Side-chain replacements in a minibinder against a helix-turn-helix regulator

The target is a helix-turn-helix transcriptional regulator from Halobacteria.

Target sequence: MSDDDRDRTDTERYTEQVSPDDALEVFSDHEPRTASEIADALDVSRRTALNKLSELVERGDLRRKKVGGRAVVFWKPTSDE

Starting binder sequence: PERKIVEKVREIGRRLAAEGKTSVLVKFDVDGVKVPLLYLANGYVAAEIIVDGKQQEVISFPYENPQ

Co-folded model of the target and the binder:
């Protein structure tokens, strides 16, 4: 029995090379953005973008808030500086 | 209409800073339409807009005192 799972896992990780830090870089101007906007900027699915954005929120690098009834935006805070 | 929004957001921004909040949601009336605005302490505001025959959109723009 071989460890082909490791090889496949590495391949899948390689083909999904968008990191949370790639998404965070889009916010360097501090403009709020939606998950769809990040998906377009990084050429990934909205689900992938949302996963990365959620990681950034958990890390404290971004904030998120609902605007109105449906839209959710993410932004990079500047208050700690 | 965007000019009115920007002027109102700047007024609200001074209040947000005085209250020490990182964000605040405000709704204001533009030509009979209530527009939700999320004012951010980082210097931007975001607005949800629903356009007839279109999906909702978010627009954003800076205000006078970005922090």

Every structure and every effect on binding described here is predicted by computation, not measured.

1. The first variant carries Ser23→Asp in the binder's first strand, where serine rests against target Trp75. The replacement is predicted to strengthen binding greatly, and this variant becomes the parent sequence, on which further replacements are made. Asp23 forms a salt bridge with target Arg63 and a backbone hydrogen bond to target Lys65, which binder Leu25 now also contacts. A negative charge probably suits this basic patch.

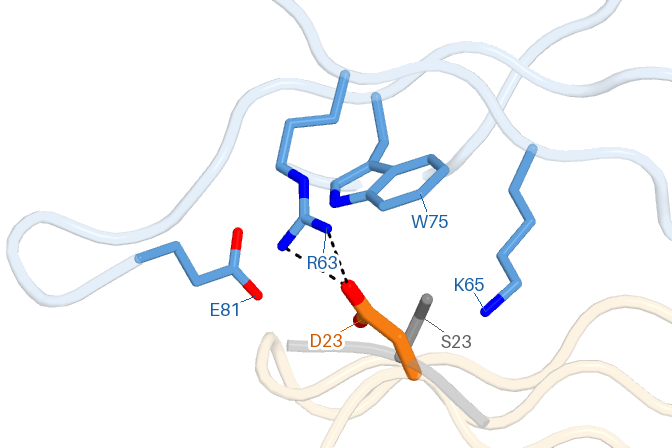
Ser23→Asp, with the old side chain in gray, the new one in orange, and target Arg63, Lys65, Trp75 and Glu81 in blue. These views use one predicted model apiece and draw its polar contacts as dashes; the text goes by what most predictions agree on, which may be fewer bonds.

2. Asp23→Glu lengthens the acidic side chain that pairs with target Arg63. The modelled interface deteriorates, so aspartate stays. Glutamate forms salt bridges with target Arg63 and Lys65 and reaches Trp75, but target Lys65 loses its hydrogen bond to the binder backbone and its contact with binder Leu25. The shorter acid may permit a closer fit that matters more than an extra charge pair.

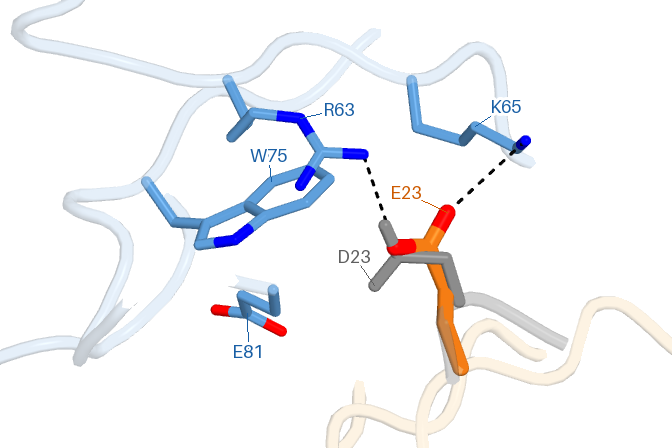
Asp23→Glu beside target Arg63, Lys65 and Trp75.

3. In the binder's second strand, Pro36→Met replaces a ring that lies against Val67 and Gly68 of a target loop. This is predicted to diminish binding, and proline is kept. Methionine touches only Gly68 of that pair, and binder Asp23 and Leu25 lose their contacts with target Lys65, although new contacts appear elsewhere. A compact, rigid ring probably fits this loop better than a long, flexible chain.

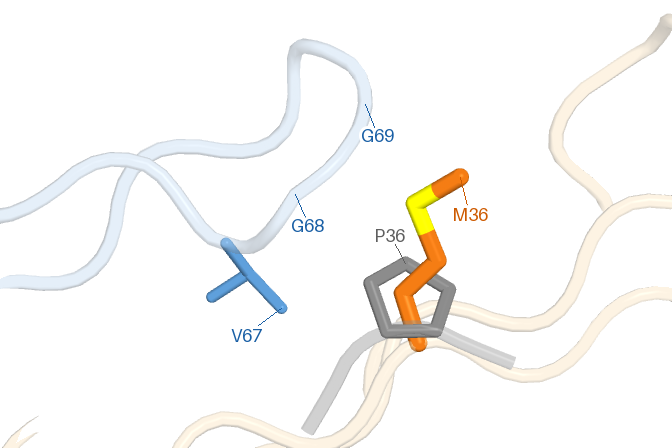
Pro36→Met with target Val67, Gly68 and Gly69.

4. Binder Leu40, also in the second strand, sits against target Pro32 and Trp75. Leu40→Phe is predicted to destabilize the complex severely and is not carried forward. Phenylalanine meets the same partners, while binder Leu25 loses touch with target Lys65 and Val67. The larger, flatter side chain may shift the binder's sheet, though the contacts only partly explain so large an effect.

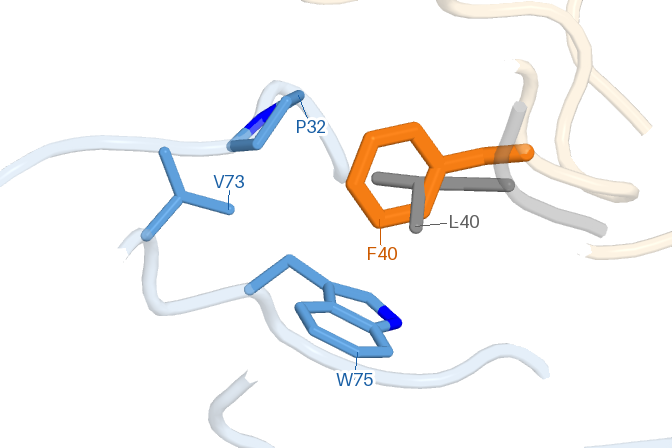
Leu40→Phe among target Pro32, Val73 and Trp75.

5. Ala47→Arg puts a long, charged side chain in the binder's third strand, where alanine only grazes target Val67. The modelled interface deteriorates sharply, and alanine remains. Arginine makes no better contact, and the binder loses both the Asp23 backbone hydrogen bond and the contact of Pro36 with target Val67. Side chains alternate sides along a strand, so position 47 may face the binder's own interior, where bulk and charge are hard to accommodate.

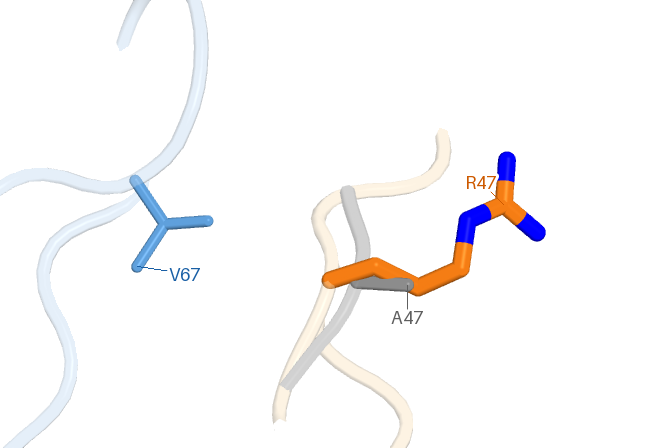
Ala47→Arg near target Val67.

6. Glu48→Leu removes a carboxylate from the binder's third strand. The glutamate lies against target Val67, Gly68 and Ala71 and hydrogen-bonds to the backbone of target Gly69, Arg70 and Ala71. The replacement is predicted to impair binding and is dropped. Leucine retains the packing but cannot make the hydrogen bonds. Added nonpolar contacts from binder Leu38 and Ala46 apparently do not make up for that polar grip on the loop.

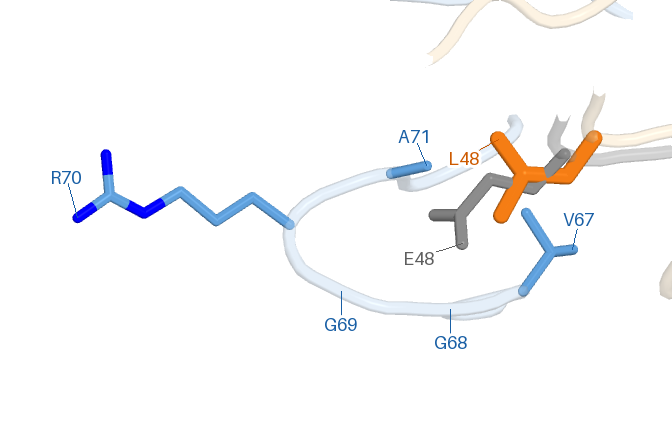
Glu48→Leu at the target loop from Val67 to Ala71.

7. Binder Ala46 makes only glancing contact with target Pro32, Val67 and Val73. Enlarging it through Ala46→Ile is predicted to weaken binding, leaving the parent sequence unchanged. Isoleucine does pack against those residues, but binder Gln56 parts from target Arg70, binder Val58 parts from target Val73, and binder Asp23 loses its backbone hydrogen bond. Filling this space seems to cost the fit of the surrounding surface.

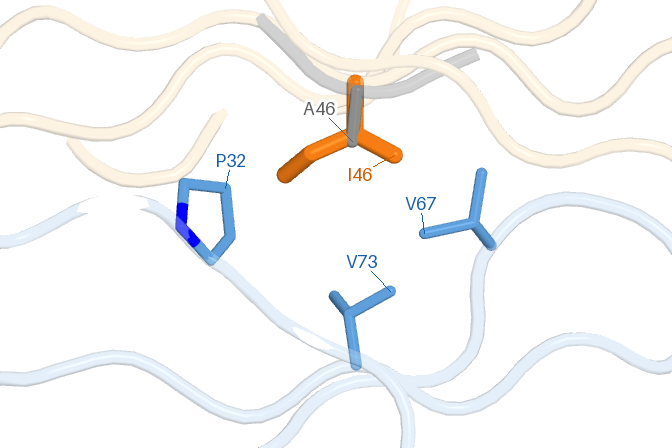
Ala46→Ile with target Pro32, Val67 and Val73.

8. Asp23→Ile places a branched hydrocarbon at the binder position that engages target Arg63 and Lys65. Binding is predicted to diminish, so Asp23 is retained. Isoleucine merely brushes target Trp75, and both the salt bridge and the backbone hydrogen bond disappear. Taken with serine and glutamate, this suggests that the site prefers a side chain that is both short and negatively charged.

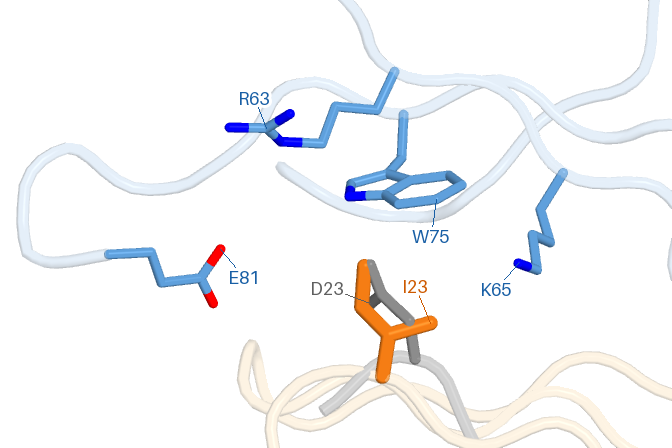
Asp23→Ile beside target Arg63, Lys65 and Trp75.

9. In the binder's fourth strand, Ser60 hydrogen-bonds to target Glu31 and touches target Pro32. Ser60→His is predicted to boost binding, and this variant becomes the parent sequence, with Asp23 carried along. Histidine hydrogen-bonds to target Glu31 and Glu37 and to the backbone of Pro32, and it packs against each of them. Its longer reach and polar ring probably outweigh the lost contact between binder Val58 and target Val73.

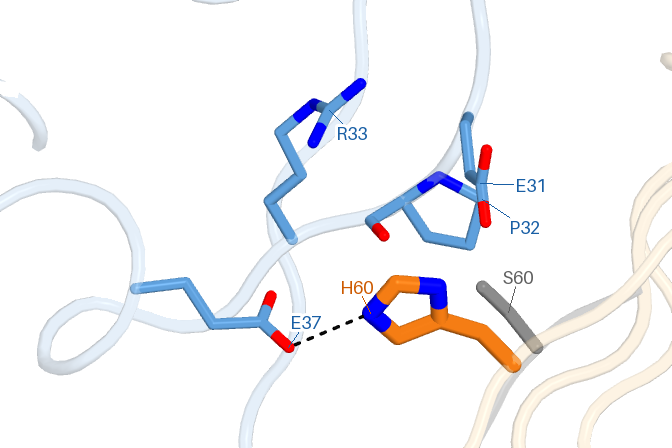
Ser60→His among target Glu31, Pro32, Arg33 and Glu37.

10. Tyr44→His puts a smaller ring in the binder's third strand, where tyrosine lies along target His30, Glu31 and Pro32. The replacement is predicted to impair binding greatly, and tyrosine stays. Histidine still meets target Glu31 and Pro32 but no longer His30, and binder Asp23 loses its backbone hydrogen bond. The smaller ring may cover too little of this target loop.

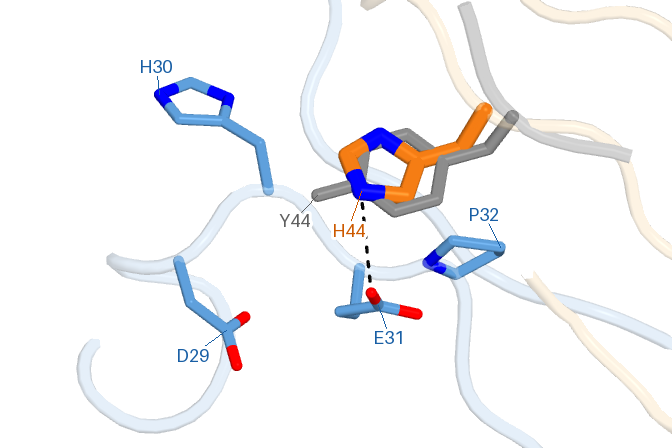
Tyr44→His along target Asp29, His30, Glu31 and Pro32.

11. Ala47→Lys replaces the binder alanine that lightly touches target Val67 with a flexible, basic residue. The complex is predicted to be strongly destabilized, and the variant is set aside. No reliable bound arrangement emerges, so its contacts cannot be described. As with arginine, a long, charged chain here may disturb the binder's own packing.

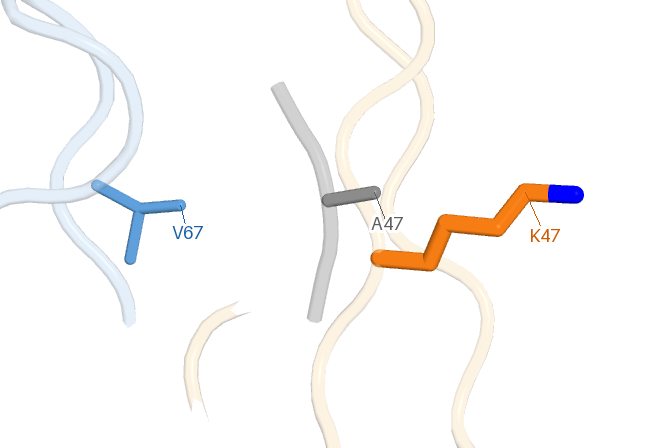
Ala47→Lys near target Val67.

12. Tyr44→Gly removes the entire binder side chain that covers target His30, Glu31 and Pro32. This is predicted to weaken binding drastically, so the parent sequence stands. The binder can no longer be placed on the target with confidence. Loss of the ring's surface is a likely cause, and glycine may also loosen the strand by giving its backbone more freedom.

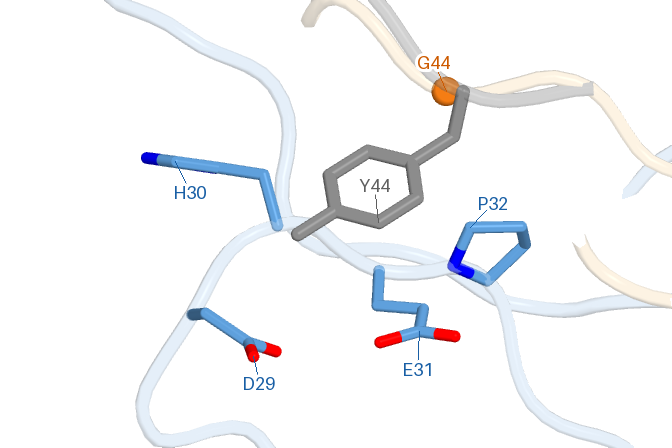
Tyr44→Gly laid onto the parent's pose, with target Asp29 to Pro32.

13. Tyr44→Phe takes only the hydroxyl group from the binder ring lying against target His30, Glu31 and Pro32. The modelled interface deteriorates markedly, and tyrosine is kept. Phenylalanine touches the same residues, and the only contact lost is the backbone hydrogen bond from binder Asp23 to target Lys65. The hydroxyl appears to matter, but the contacts do not reveal why.

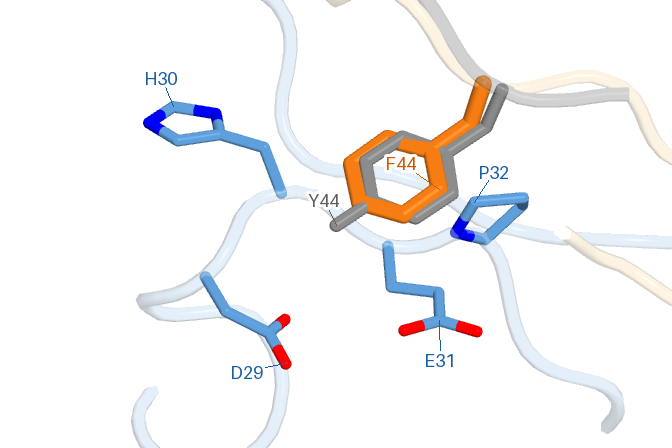
Tyr44→Phe along target Asp29, His30, Glu31 and Pro32.

14. Glu48→Asn substitutes a shorter, neutral amide for the binder carboxylate that holds the backbone of target Gly69, Arg70 and Ala71. The replacement is predicted to diminish binding greatly and is not retained. How this variant would sit on the target is uncertain. Asparagine may lack both the reach for glutamate's hydrogen bonds and the nonpolar surface with which leucine preserves the packing.

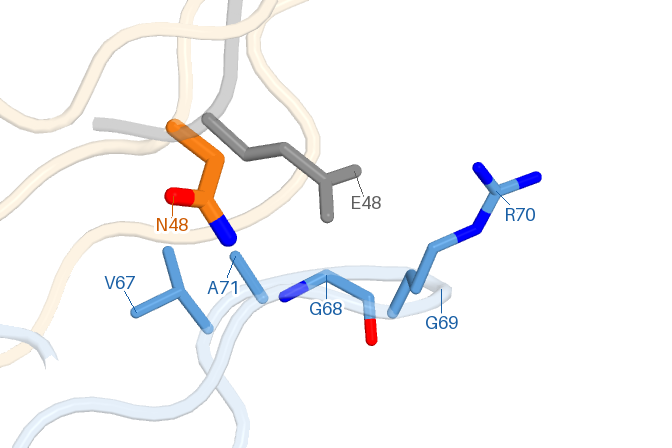
Glu48→Asn superimposed on the parent's pose, with the target loop from Val67 to Ala71.

15. Binder His60 spans target Glu31, Pro32 and Glu37. His60→Glu is predicted to destabilize the complex severely, and histidine remains. There is no dependable model of the bound variant, but charge repulsion is a plausible explanation. The new carboxylate would sit beside the target's glutamates and, unlike serine or histidine, would normally have no hydrogen to donate to them.

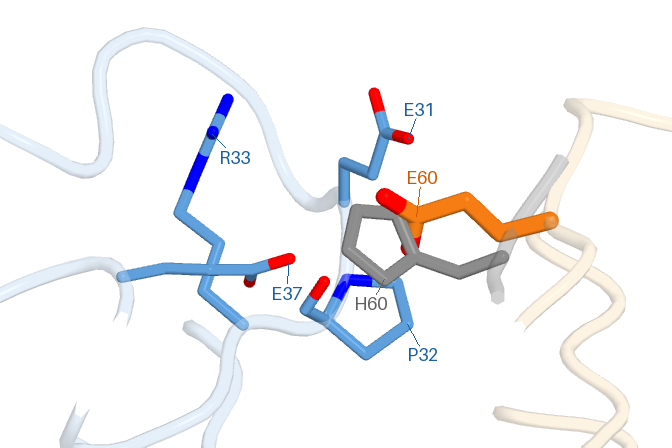
His60→Glu laid onto the parent's pose, with target Glu31, Pro32, Arg33 and Glu37.

16. Tyr44→Asn exchanges the binder's aromatic contact with target His30, Glu31 and Pro32 for a small polar group. Binding is predicted to be heavily impaired, and the parent sequence is unchanged. The prediction does not settle on a trustworthy binding geometry. An ability to form hydrogen bonds seems insufficient here without tyrosine's length and broad ring.

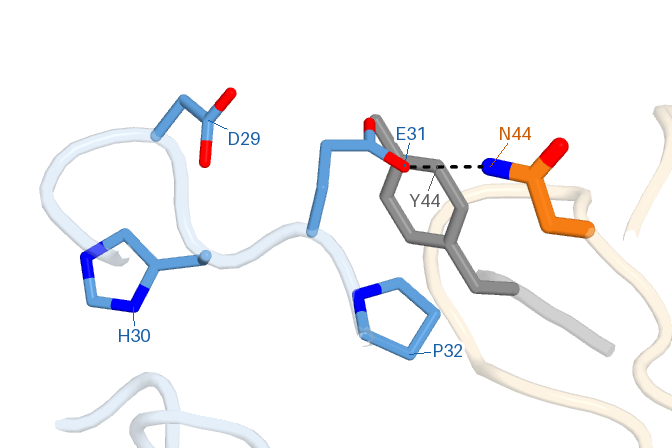
Tyr44→Asn with target Asp29, His30, Glu31 and Pro32.

17. Tyr44→Asp introduces a short acid where the binder's tyrosine meets the same target stretch, His30 to Pro32. It is predicted to weaken binding greatly and is discarded. The binder's placement is again unresolved. Besides giving up the ring, aspartate would bring negative charge near target Asp29 and Glu31, although the neutral replacements suggest that losing tyrosine is damaging enough.

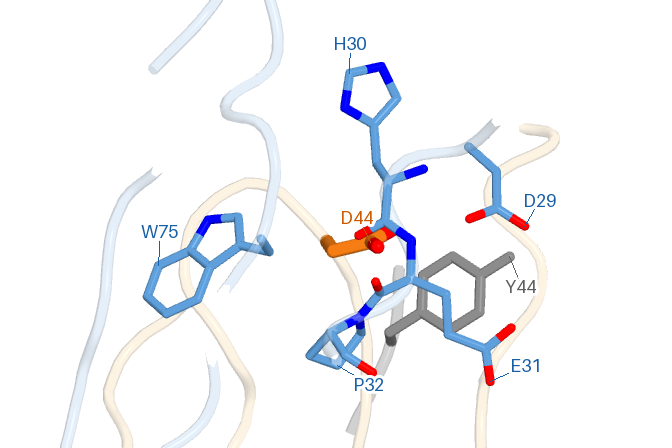
Tyr44→Asp superimposed on the parent's pose, with target Asp29 to Pro32 and Trp75.

18. In the binder's first strand, Leu25 leans on target Lys65 and Val67. With Leu25→Thr the modelled interface improves, and threonine joins Asp23 and His60 in the parent sequence. Thr25 trades leucine's packing for a hydrogen bond to the backbone of target Val67, while binder Glu48 switches from packing against target Gly68 to hydrogen-bonding with its backbone. This edge of the target probably benefits from polar partners for its main chain.

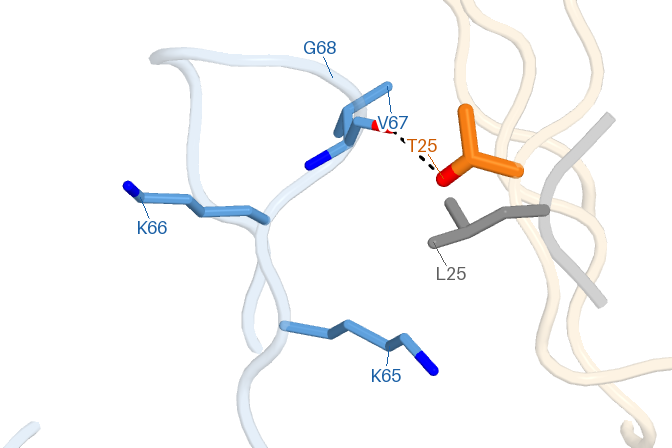
Leu25→Thr beside target Lys65, Lys66, Val67 and Gly68.

19. Ala41→Gly removes a methyl group from a binder loop residue that has no persistent contact with the target. The replacement is predicted to destabilize the complex strongly, so alanine is kept. Glycine makes no lasting contact either, but binder Pro36 and Glu48 lose touch with target Val67, and the hydrogen bond to target Gly68 disappears. The effect is probably indirect, perhaps through a more flexible turn between the strands that carry much of the interface.

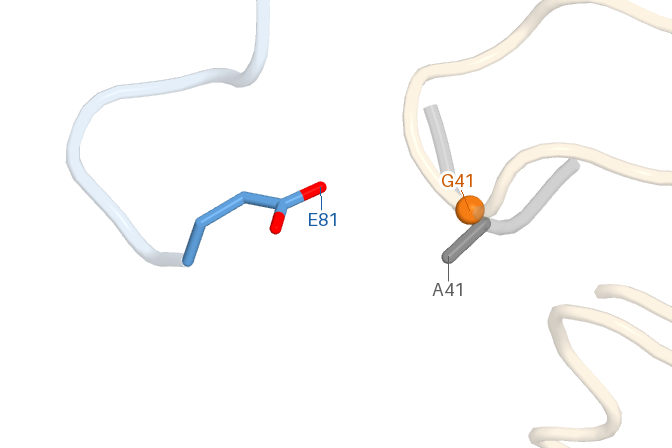
Ala41→Gly with target Glu81.

The best design overall is variant 18, which combines Ser23→Asp, Ser60→His and Leu25→Thr. It is predicted to bind far more strongly than the starting sequence, and its interface is modelled with confidence.

Final binder sequence: PERKIVEKVREIGRRLAAEGKTDVTVKFDVDGVKVPLLYLANGYVAAEIIVDGKQQEVIHFPYENPQ

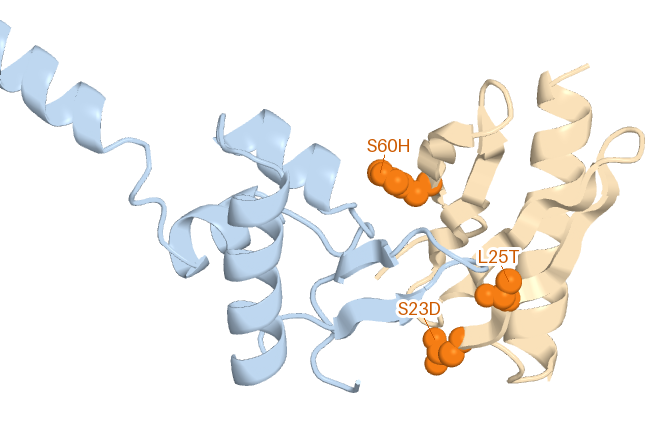
The whole final complex, with the target in pale blue, the binder in pale orange, and the side chains that differ from the start as orange spheres.

Against this target, the predictions favor a sheet that offers hydrogen bonds to the backbone of the target loop from Val67 to Ala71. Glutamate at binder position 48 and threonine at 25 supply them, with a compact proline at 36 resting alongside. At binder position 23, near target Arg63 and Lys65, aspartate is preferred to serine, glutamate or isoleucine, although the salt bridge seen earlier is not among the final model's steady contacts.

Around target His30, Glu31, Pro32 and Glu37, the predictions favor tyrosine at binder position 44, where even phenylalanine is a poor substitute, and a hydrogen-bond donor at 60, where histidine outperforms serine. Binder Leu40 provides nonpolar packing against target Pro32 and Trp75, and binder Leu38, which is never varied, does so against target Lys65 and Val67.

The predictions disfavor extra bulk at binder positions 36, 40 and 46, long basic side chains at 47, leucine or asparagine at 48, an acid at 60 and glycine at 41. They favor side chains whose length and polarity match the local target surface while leaving the rest of the interface in place.